Engineer: The target is peptide methionine sulfoxide reductase MsrA: MEKATFAAGCFWGVQVKFARLDGVISTQVGFTGGHKENPTYEEVCSDETGHAEAVEVTFDPEKISYEQLLDVFWSIGKGVDVGSQYRSAIFYHSEEQKKLAEKSKPPLAVTKIVPASTFWRAEEYHQEYYKKTGRCGC

The starting design is a 74-residue minibinder: DRDDEYDFDREQLEDLIFEFLDFIKRFQRFVEKADKKDDLDDSTKEKIPRYRRLIVKKFKNLEKFLKIIIEYAQ

The two are predicted to dock like this:
């Protein structure tokens, strides 16, 4: 099993896009890329922690490739420029992921491609929010 | 295609609107519970101004997103 971490705006909708893919074993939503340890959602919303909202995807590389996950990521687009919380970023877990992400990046994309760091799982009510509330964000 | 770009922006806008409405609902539930108490503890009193600041922040996020959409359409 392998992990991939993506930030592409509000993680409620982003989680749906990855969780439904065949070969994705699990997903979680959380905060990463910033400096505050053990951040709360409220702290991240201040945009003072440096964290982005992100989805961590655990996948079976024999069933779905990292390149296929990247195709899904780029279909979500640029992120929302309303604060660092909603920024577009790829957090790579290996040099291979870095190379593939850089190769896949569209010429005008502003997405940051950076090393993965500590992933702080968001509060449980954020996990699978649209599935639990019966609303599809797609 | 412009239709594909519009659908993407609509989904992101919907996510932000839902996030705002969910936060309002949580605040309303918090206020209702506080109103049923004759004596509020310090933890409860501290949460009211935090919720107020977060509501304002979420509204400002929506405003920024709407400005981006308007500029794109022009």
């Amino acid at each position: 099993m392998e992990k991939a971490t993506f930030a592409a705006g509000c993680f409620w909708g982003v989680q749906v896009k990855f969780a439904r893919l065949d070969g994705v074993i699990s997903t979680q939503v959380g905060f990463t890329g910033g400096h505050k340890e053990n951040p709360t959602y409220e702290e991240v919303c201040s945009d003072e922690t440096g964290h982005a909202e992100a989805v961590e995807v655990t996948f079976d590389p024999e069933k779905i490739s990292y390149e296929q996950l990247l195709d899904v990521f780029w279909s979500i687009g640029k992120g929302v420029d309303v604060g660092s919380q909603y920024r577009s970023a790829i957090f790579y877990h290996s040099e291979e992921q870095k190379k593939l992400a850089e190769k896949s990046k569209p010429p005008l994309a502003v997405t940051k491609i950076v090393p993965a760091s500590t992933f702080w799982r968001a509060e449980e009510y954020h996990q699978e929010y649209y599935k639990k509330t019966g609303r599809c964000g797609c | 295609d412009r239709d594909d770009e519009y659908d993407f922006d609509r989904e992101q806008l919907e996510d932000l609107i839902f996030e705002f409405l969910d936060f309002i609902k949580r605040f309303q539930r918090f206020v209702e519970k506080a109103d049923k108490k004759d004596d509020l503890d310090d933890s409860t009193k501290e949460k009211i101004p935090r919720y107020r600041r977060l509501i304002v922040k979420k509204f400002k996020n929506l405003e920024k997103f709407l400005k981006i959409i308007i500029e794109y359409a022009q």

Where does it sit?

Analyst: Its first helix runs past the target's I76, C10, W12, Y86, Y125 and Y130. Its second lies against the target's Y41, E42, D47 and the V80 to V82 loop. All structures and binding effects here are computed predictions, not measurements.

Engineer: The first candidate changes the binder's E to Y at position 11, E to I at 19 and F to M at 65. What happens?

Analyst: The set is predicted to be tolerated, with little net change. Y11 gives up a salt bridge to the target's K17. I19 loses hydrogen bonds to the target's Y41 and Y86 but packs against C10, W12 and Y86, and removes a negative charge near E53. M65 touches the target's V82 as well as V80. Gains and losses may cancel, and the starting design remains the parent.

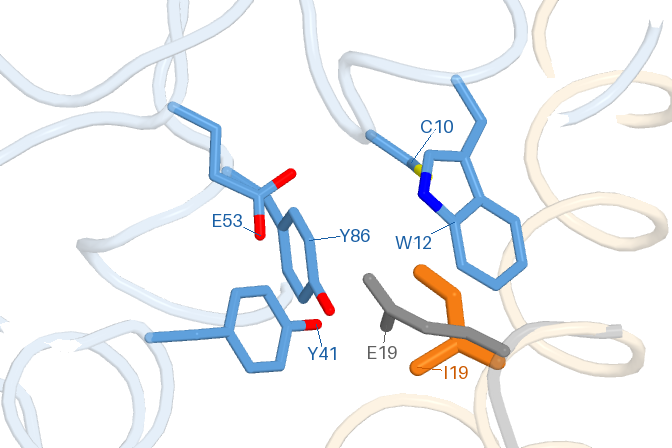
E to I at 19 beside the target's C10, W12, Y41, E53 and Y86, with the old side chain gray, the new one orange and target residues blue. The close-ups each come from a single predicted structure, whose polar contacts are dashed; some don't hold up in repeat predictions, and the text doesn't count them.

Engineer: What about E to I at 11, R to W at 26 and L to N at 54?

Analyst: That candidate is predicted to bind much worse. It has no reliable placement, so its new contacts are unknown. In the parent, R26 rests on the target's Y125 and L54 on E42. Losing the position 11 salt bridge was tolerated before, which casts more suspicion on the other edits.

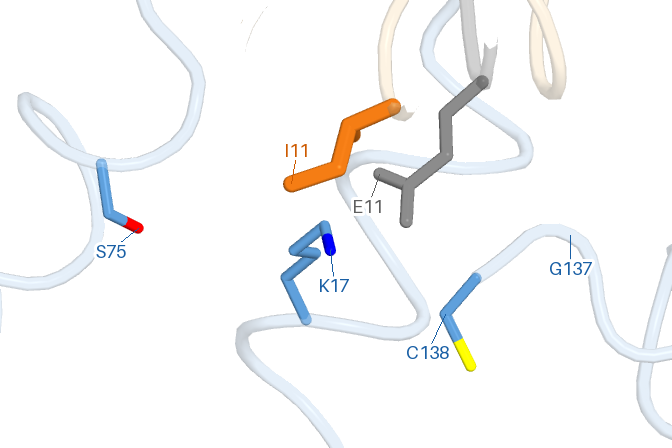
E to I at 11, overlaid on the parent's pose, near the target's K17 and S75.

Engineer: And F to E at 8, Q to D at 12 and L to F at 54?

Analyst: The calculation strongly disfavors them and settles on no clear arrangement. The parent's F8 lies against the target's I76 and G77, and its Q12 against V80. Two acids may suit that largely nonpolar patch poorly, though the ring at 54 could also matter.

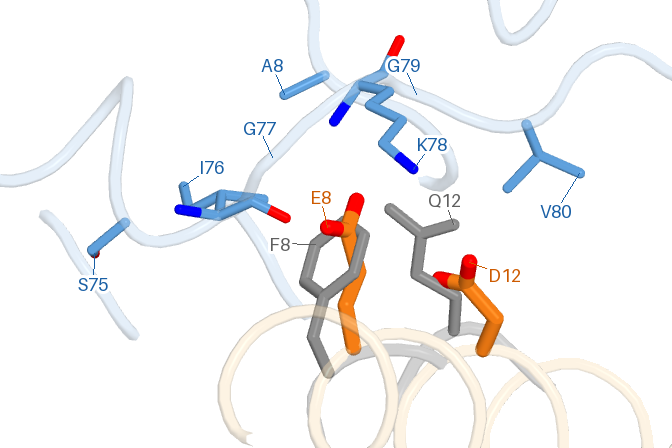
Q to D at 12 and F to E at 8, overlaid on the parent's pose, by the target's I76, G77 and V80.

Engineer: Try E to W at 19 with K to F at 57.

Analyst: The pair is predicted to be harmful, and the docking is uncertain. It removes E19's hydrogen bonds and K57's salt bridge to the target's D47. Isoleucine was tolerated at 19 without those bonds, so tryptophan's bulk or the lost salt bridge is a likelier cause.

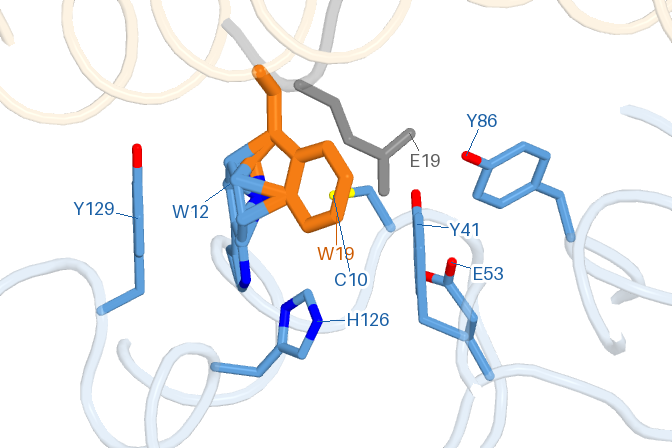
E to W at 19 among the target's W12, Y41 and Y86.

Engineer: How do F to V at 18 and D to A at 22 fare?

Analyst: The binder is far less likely to bind, by the model, which cannot place it with confidence. F18 normally packs against the target's Y130 and R135, while D22 touches W12 and hydrogen-bonds to Y129. Shrinking both probably leaves this aromatic surface poorly covered.

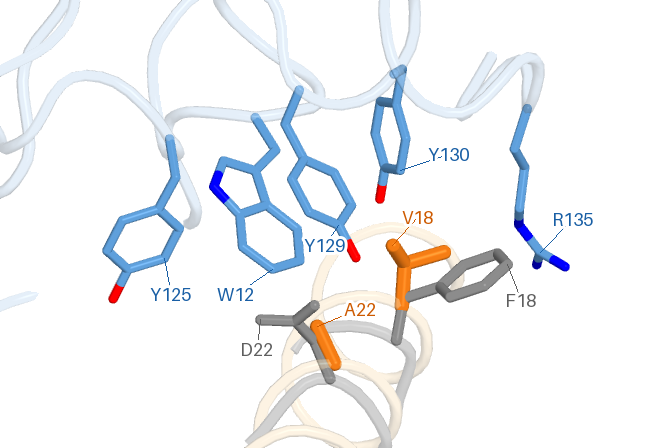
D to A at 22 and F to V at 18, overlaid on the parent's pose, near the target's W12, Y129, Y130 and R135.

Engineer: Suppose we take F to Y at 18, R to K at 26 and F to E at 65.

Analyst: Those are predicted to be very damaging, with no dependable structure. The first two are chemically mild, whereas the third puts a charge where F65 meets the target's hydrophobic V80. That is a plausible cause, but it is not isolated.

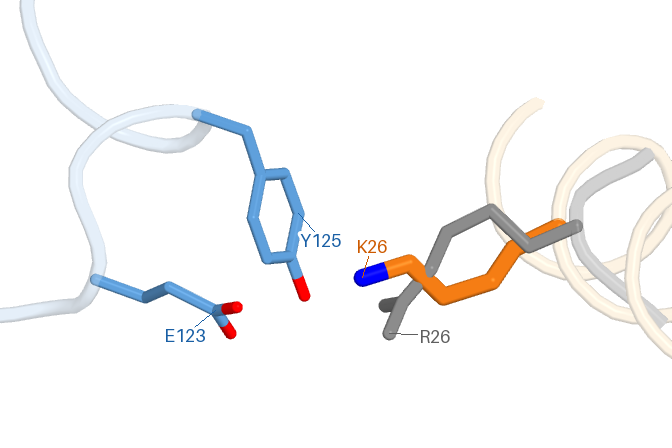
R to K at 26, overlaid on the parent's pose, beside the target's E123 and Y125.

Engineer: What of E to N at 11, E to R at 19 and F to Y at 65?

Analyst: This combination is predicted to bind worse, and its position is unresolved. Arginine might seem to complement the target's E53, but it may be too long for the space E19 occupies by W12 and Y86. Y65 also brings a hydroxyl to the contact with the target's V80.

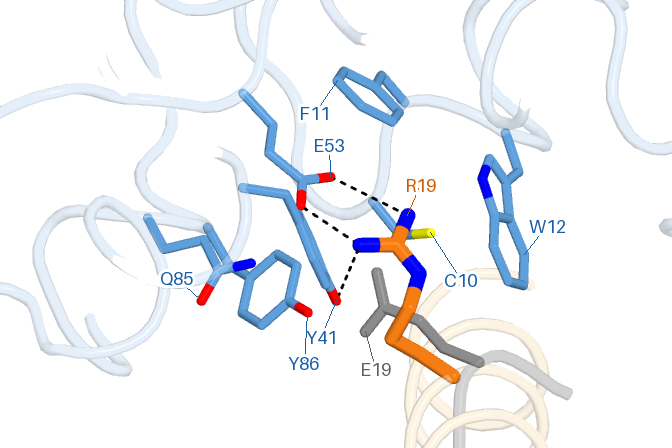
E to R at 19 near the target's W12, Y41, E53 and Y86.

Engineer: And F to L at 18 with K to Y at 58?

Analyst: The calculation heavily disfavors the pair, leaving no trustworthy pose. The parent's K58 hydrogen-bonds to the target's Y41 and Y86, which a rigid ring may be unable to do. Leucine meanwhile removes the aromatic face that F18 presents to the target's Y130.

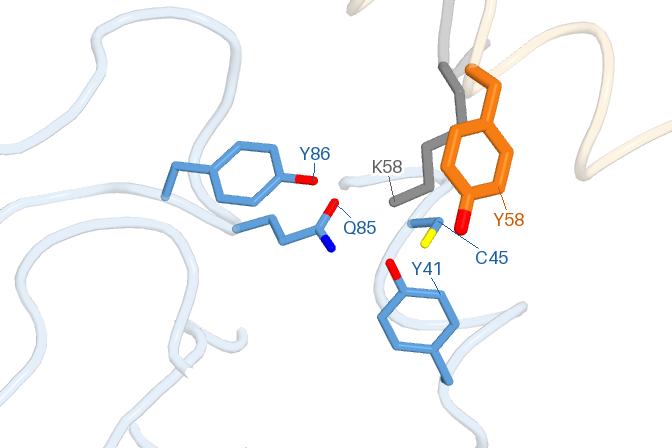
K to Y at 58, overlaid on the parent's pose, by the target's Y41, C45, Q85 and Y86.

Engineer: How about D to H at 15 and R to Y at 26?

Analyst: Together they are predicted to be harmful, and the binder's location becomes doubtful. D15 sits against the target's C10 and hydrogen-bonds to Y130, a fit that the larger histidine may spoil. Replacing R26 beside the target's Y125 could contribute too.

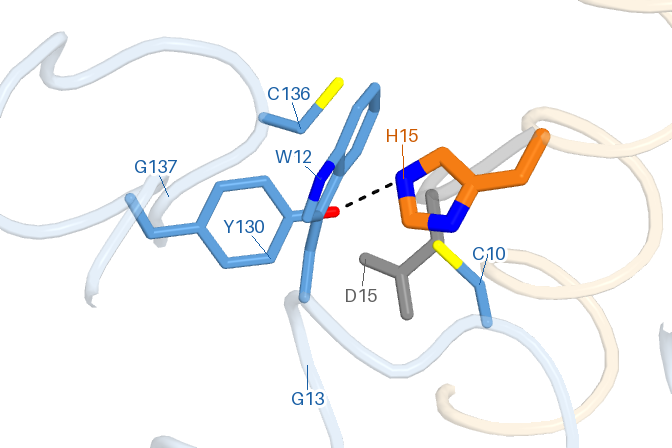
D to H at 15 near the target's C10, G13 and Y130.

Engineer: What comes of L to I at 54 and N to I at 61?

Analyst: This candidate is predicted to bind better and becomes the parent. I54 keeps the contact with the target's E42 and adds C45. I61 keeps the target's V82 and adds Y86. Branched hydrophobic side chains seem to fill these spaces more fully, though the credit cannot be divided. The binder's K57 also gains a hydrogen bond to the target's Q85.

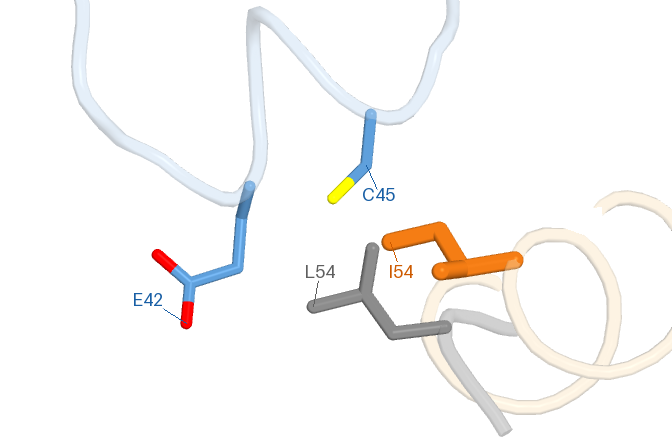
L to I at 54 beside the target's E42 and C45.

Engineer: From there, take D to M at 15, E to F at 19 and D to V at 22.

Analyst: It is much less likely to bind, by the model, and no convincing complex emerges. In the parent, these acids hydrogen-bond to the target's G13 backbone and to Y41, Y86, Y125, Y129 and Y130. Nonpolar side chains cannot replace that network, and the ring at 19 may add crowding.

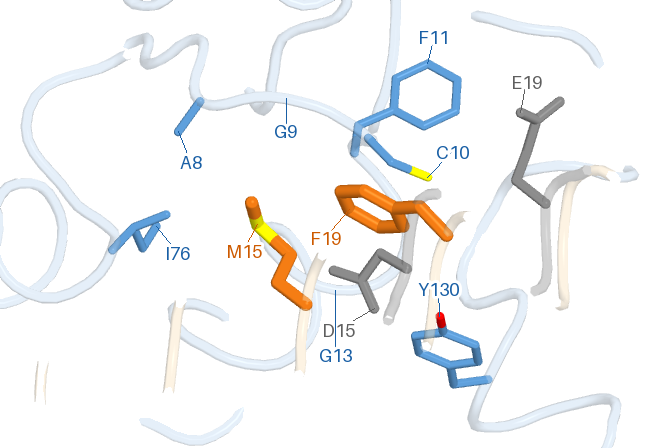
E to F at 19 and D to M at 15, overlaid on the parent's pose, near the target's C10, G13 and Y130.

Engineer: And Y to N at 51, K to L at 58 and K to M at 64?

Analyst: They are predicted to be severely damaging, with the pose undetermined. The parent's Y51 packs against the target's E42, K58 bonds to Y41 and Y86, and K64 bonds to the D81 backbone. Leucine and methionine lack lysine's amino group, so lost hydrogen bonds may contribute.

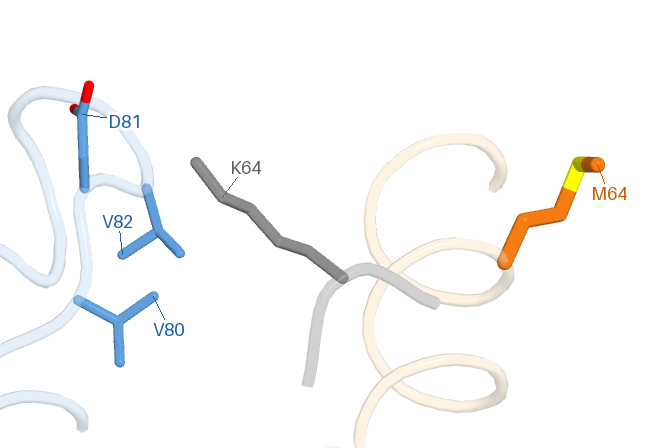
K to M at 64, overlaid on the parent's pose, by the target's V80, D81 and V82.

Engineer: What does K to Y at 57 do alone?

Analyst: It is predicted to bind worse. K57 forms a salt bridge with the target's D47 and hydrogen-bonds to Q85 and the C45 backbone. Y57 still touches and hydrogen-bonds to the target's D47, but loses the charge pairing and both other partners. This spot appears to want a flexible, positive side chain, consistent with the earlier phenylalanine candidate.

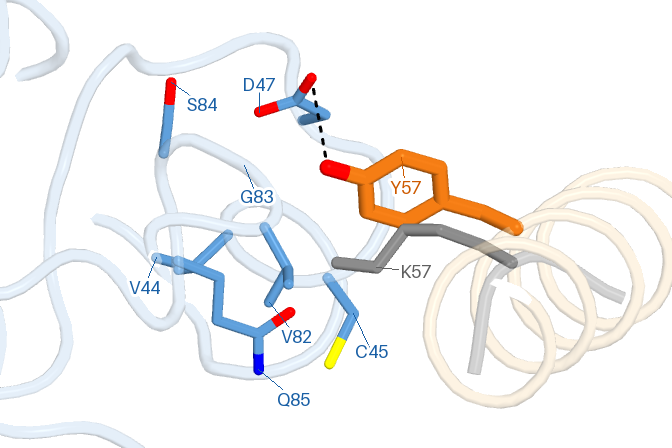
K to Y at 57 among the target's C45, D47 and Q85.

Engineer: Consider Q to E at 12, R to E at 26 and K to T at 58.

Analyst: These are strongly disfavored by the calculation, which finds no firm placement. In this parent, Q12 bonds to the target's A8 backbone and R26 pairs with E42, so reversing the charge at 26 could cause repulsion. Threonine is probably too short to reach K58's tyrosine partners.

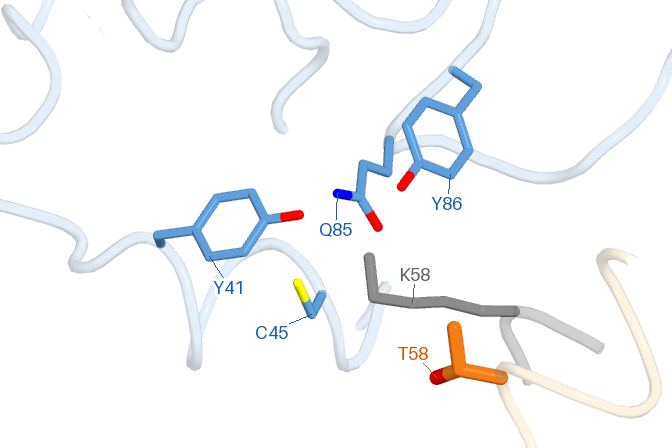
K to T at 58, overlaid on the parent's pose, near the target's Y41 and Y86.

Engineer: What about E to Q at 19, D to N at 22 and K to E at 64?

Analyst: They are predicted to be harmless but no real gain, so the parent stays. Q19 keeps the hydrogen bonds to the target's Y41 and Y86, suggesting that charge is dispensable there. N22 loses its bonds and only grazes the target's Y125, while E64 keeps V80 but loses D81. The binder shifts, and new contacts between its F8 and the target's V14, K17 and I76 may compensate.

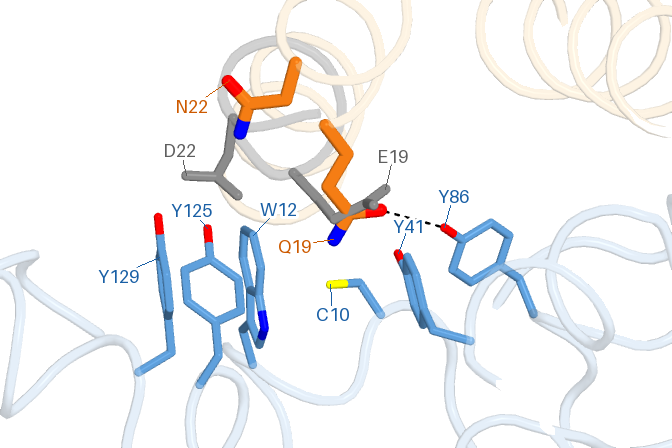
E to Q at 19 and D to N at 22 near the target's W12, Y41, Y86, Y125 and Y129.

Engineer: And F to A at 8 by itself?

Analyst: The edit is predicted to be advantageous and is carried forward. F8 has no consistent target contact in the parent, and A8 only brushes the target's S75, I76 and G77. A few polar contacts elsewhere disappear, so the contacts do not explain the gain.

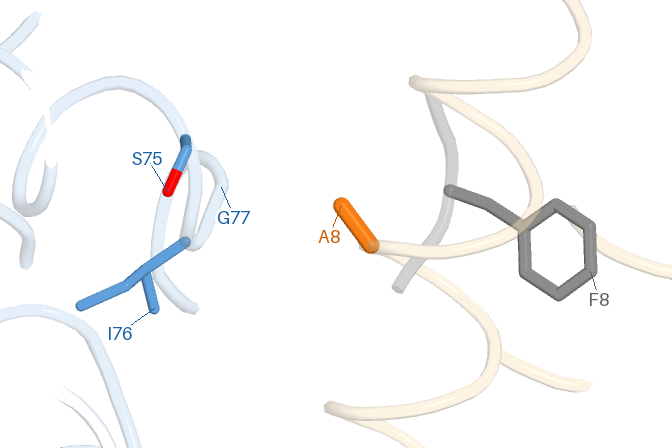
F to A at 8, with the old binder overlaid on the new pose, by the target's S75, I76 and G77.

Engineer: How do E to R at 14, K to R at 47 and R to Q at 52 fare?

Analyst: The set is predicted to be helpful and is kept. None of the old residues holds a steady target contact. The binder's R47 now forms a salt bridge with the target's E42, R14 lightly touches Y130 and C138, and Q52 stays uninvolved. The new charge pair is a plausible contributor, but no candidate separates the edits.

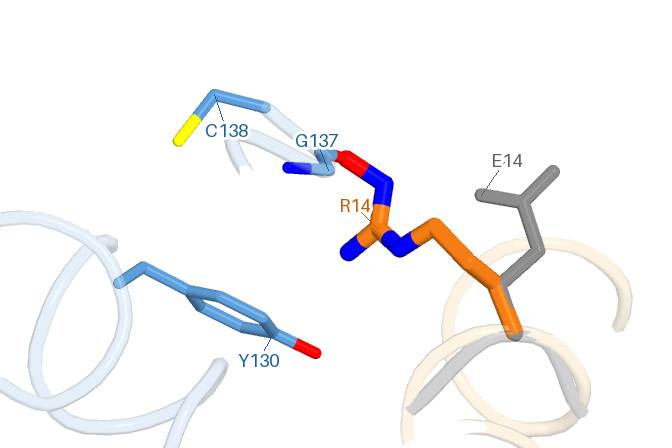
E to R at 14 near the target's Y130, G137 and C138.

Engineer: Which design is best overall?

Analyst: That last one, which is predicted to bind far better than the start, with a confidently modelled interface. It carries A8, R14, R47, Q52, I54 and I61: DRDDEYDADREQLRDLIFEFLDFIKRFQRFVEKADKKDDLDDSTKERIPRYQRIIVKKFKILEKFLKIIIEYAQ

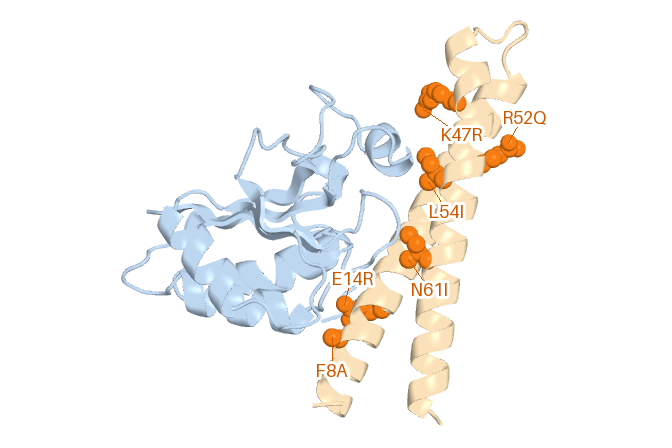
The whole final complex, with the target pale blue, the binder pale orange and side chains that differ from the start as orange spheres.

Engineer: So what does this target want from a binder?

Analyst: On the first helix, the predictions favor compact polar residues at 15 and 22 against the target's Y130 and Y125, phenylalanine at 18 against Y130 and R135, and alanine at 8. Position 19 does best with a medium-sized side chain by the target's W12, Y41 and Y86: glutamate, glutamine and isoleucine all appear acceptable.

On the second helix, they favor positive charge facing the target's acids, with the binder's R47 and R50 at E42, R53 at E48 and K57 at D47. K58 supplies a hydrogen bond to the target's Y86. Hydrophobic packing comes from I54 against the target's C45, I61 against V82 and Y86, and phenylalanine or methionine at 65 against V80.

They disfavor rings at 57, bulky residues at 19, acids at 12 or 65, and replacing D15, F18, R26 or K58. Only the warning about tyrosine at 57 rests on a single edit; the rest are inferred from combinations.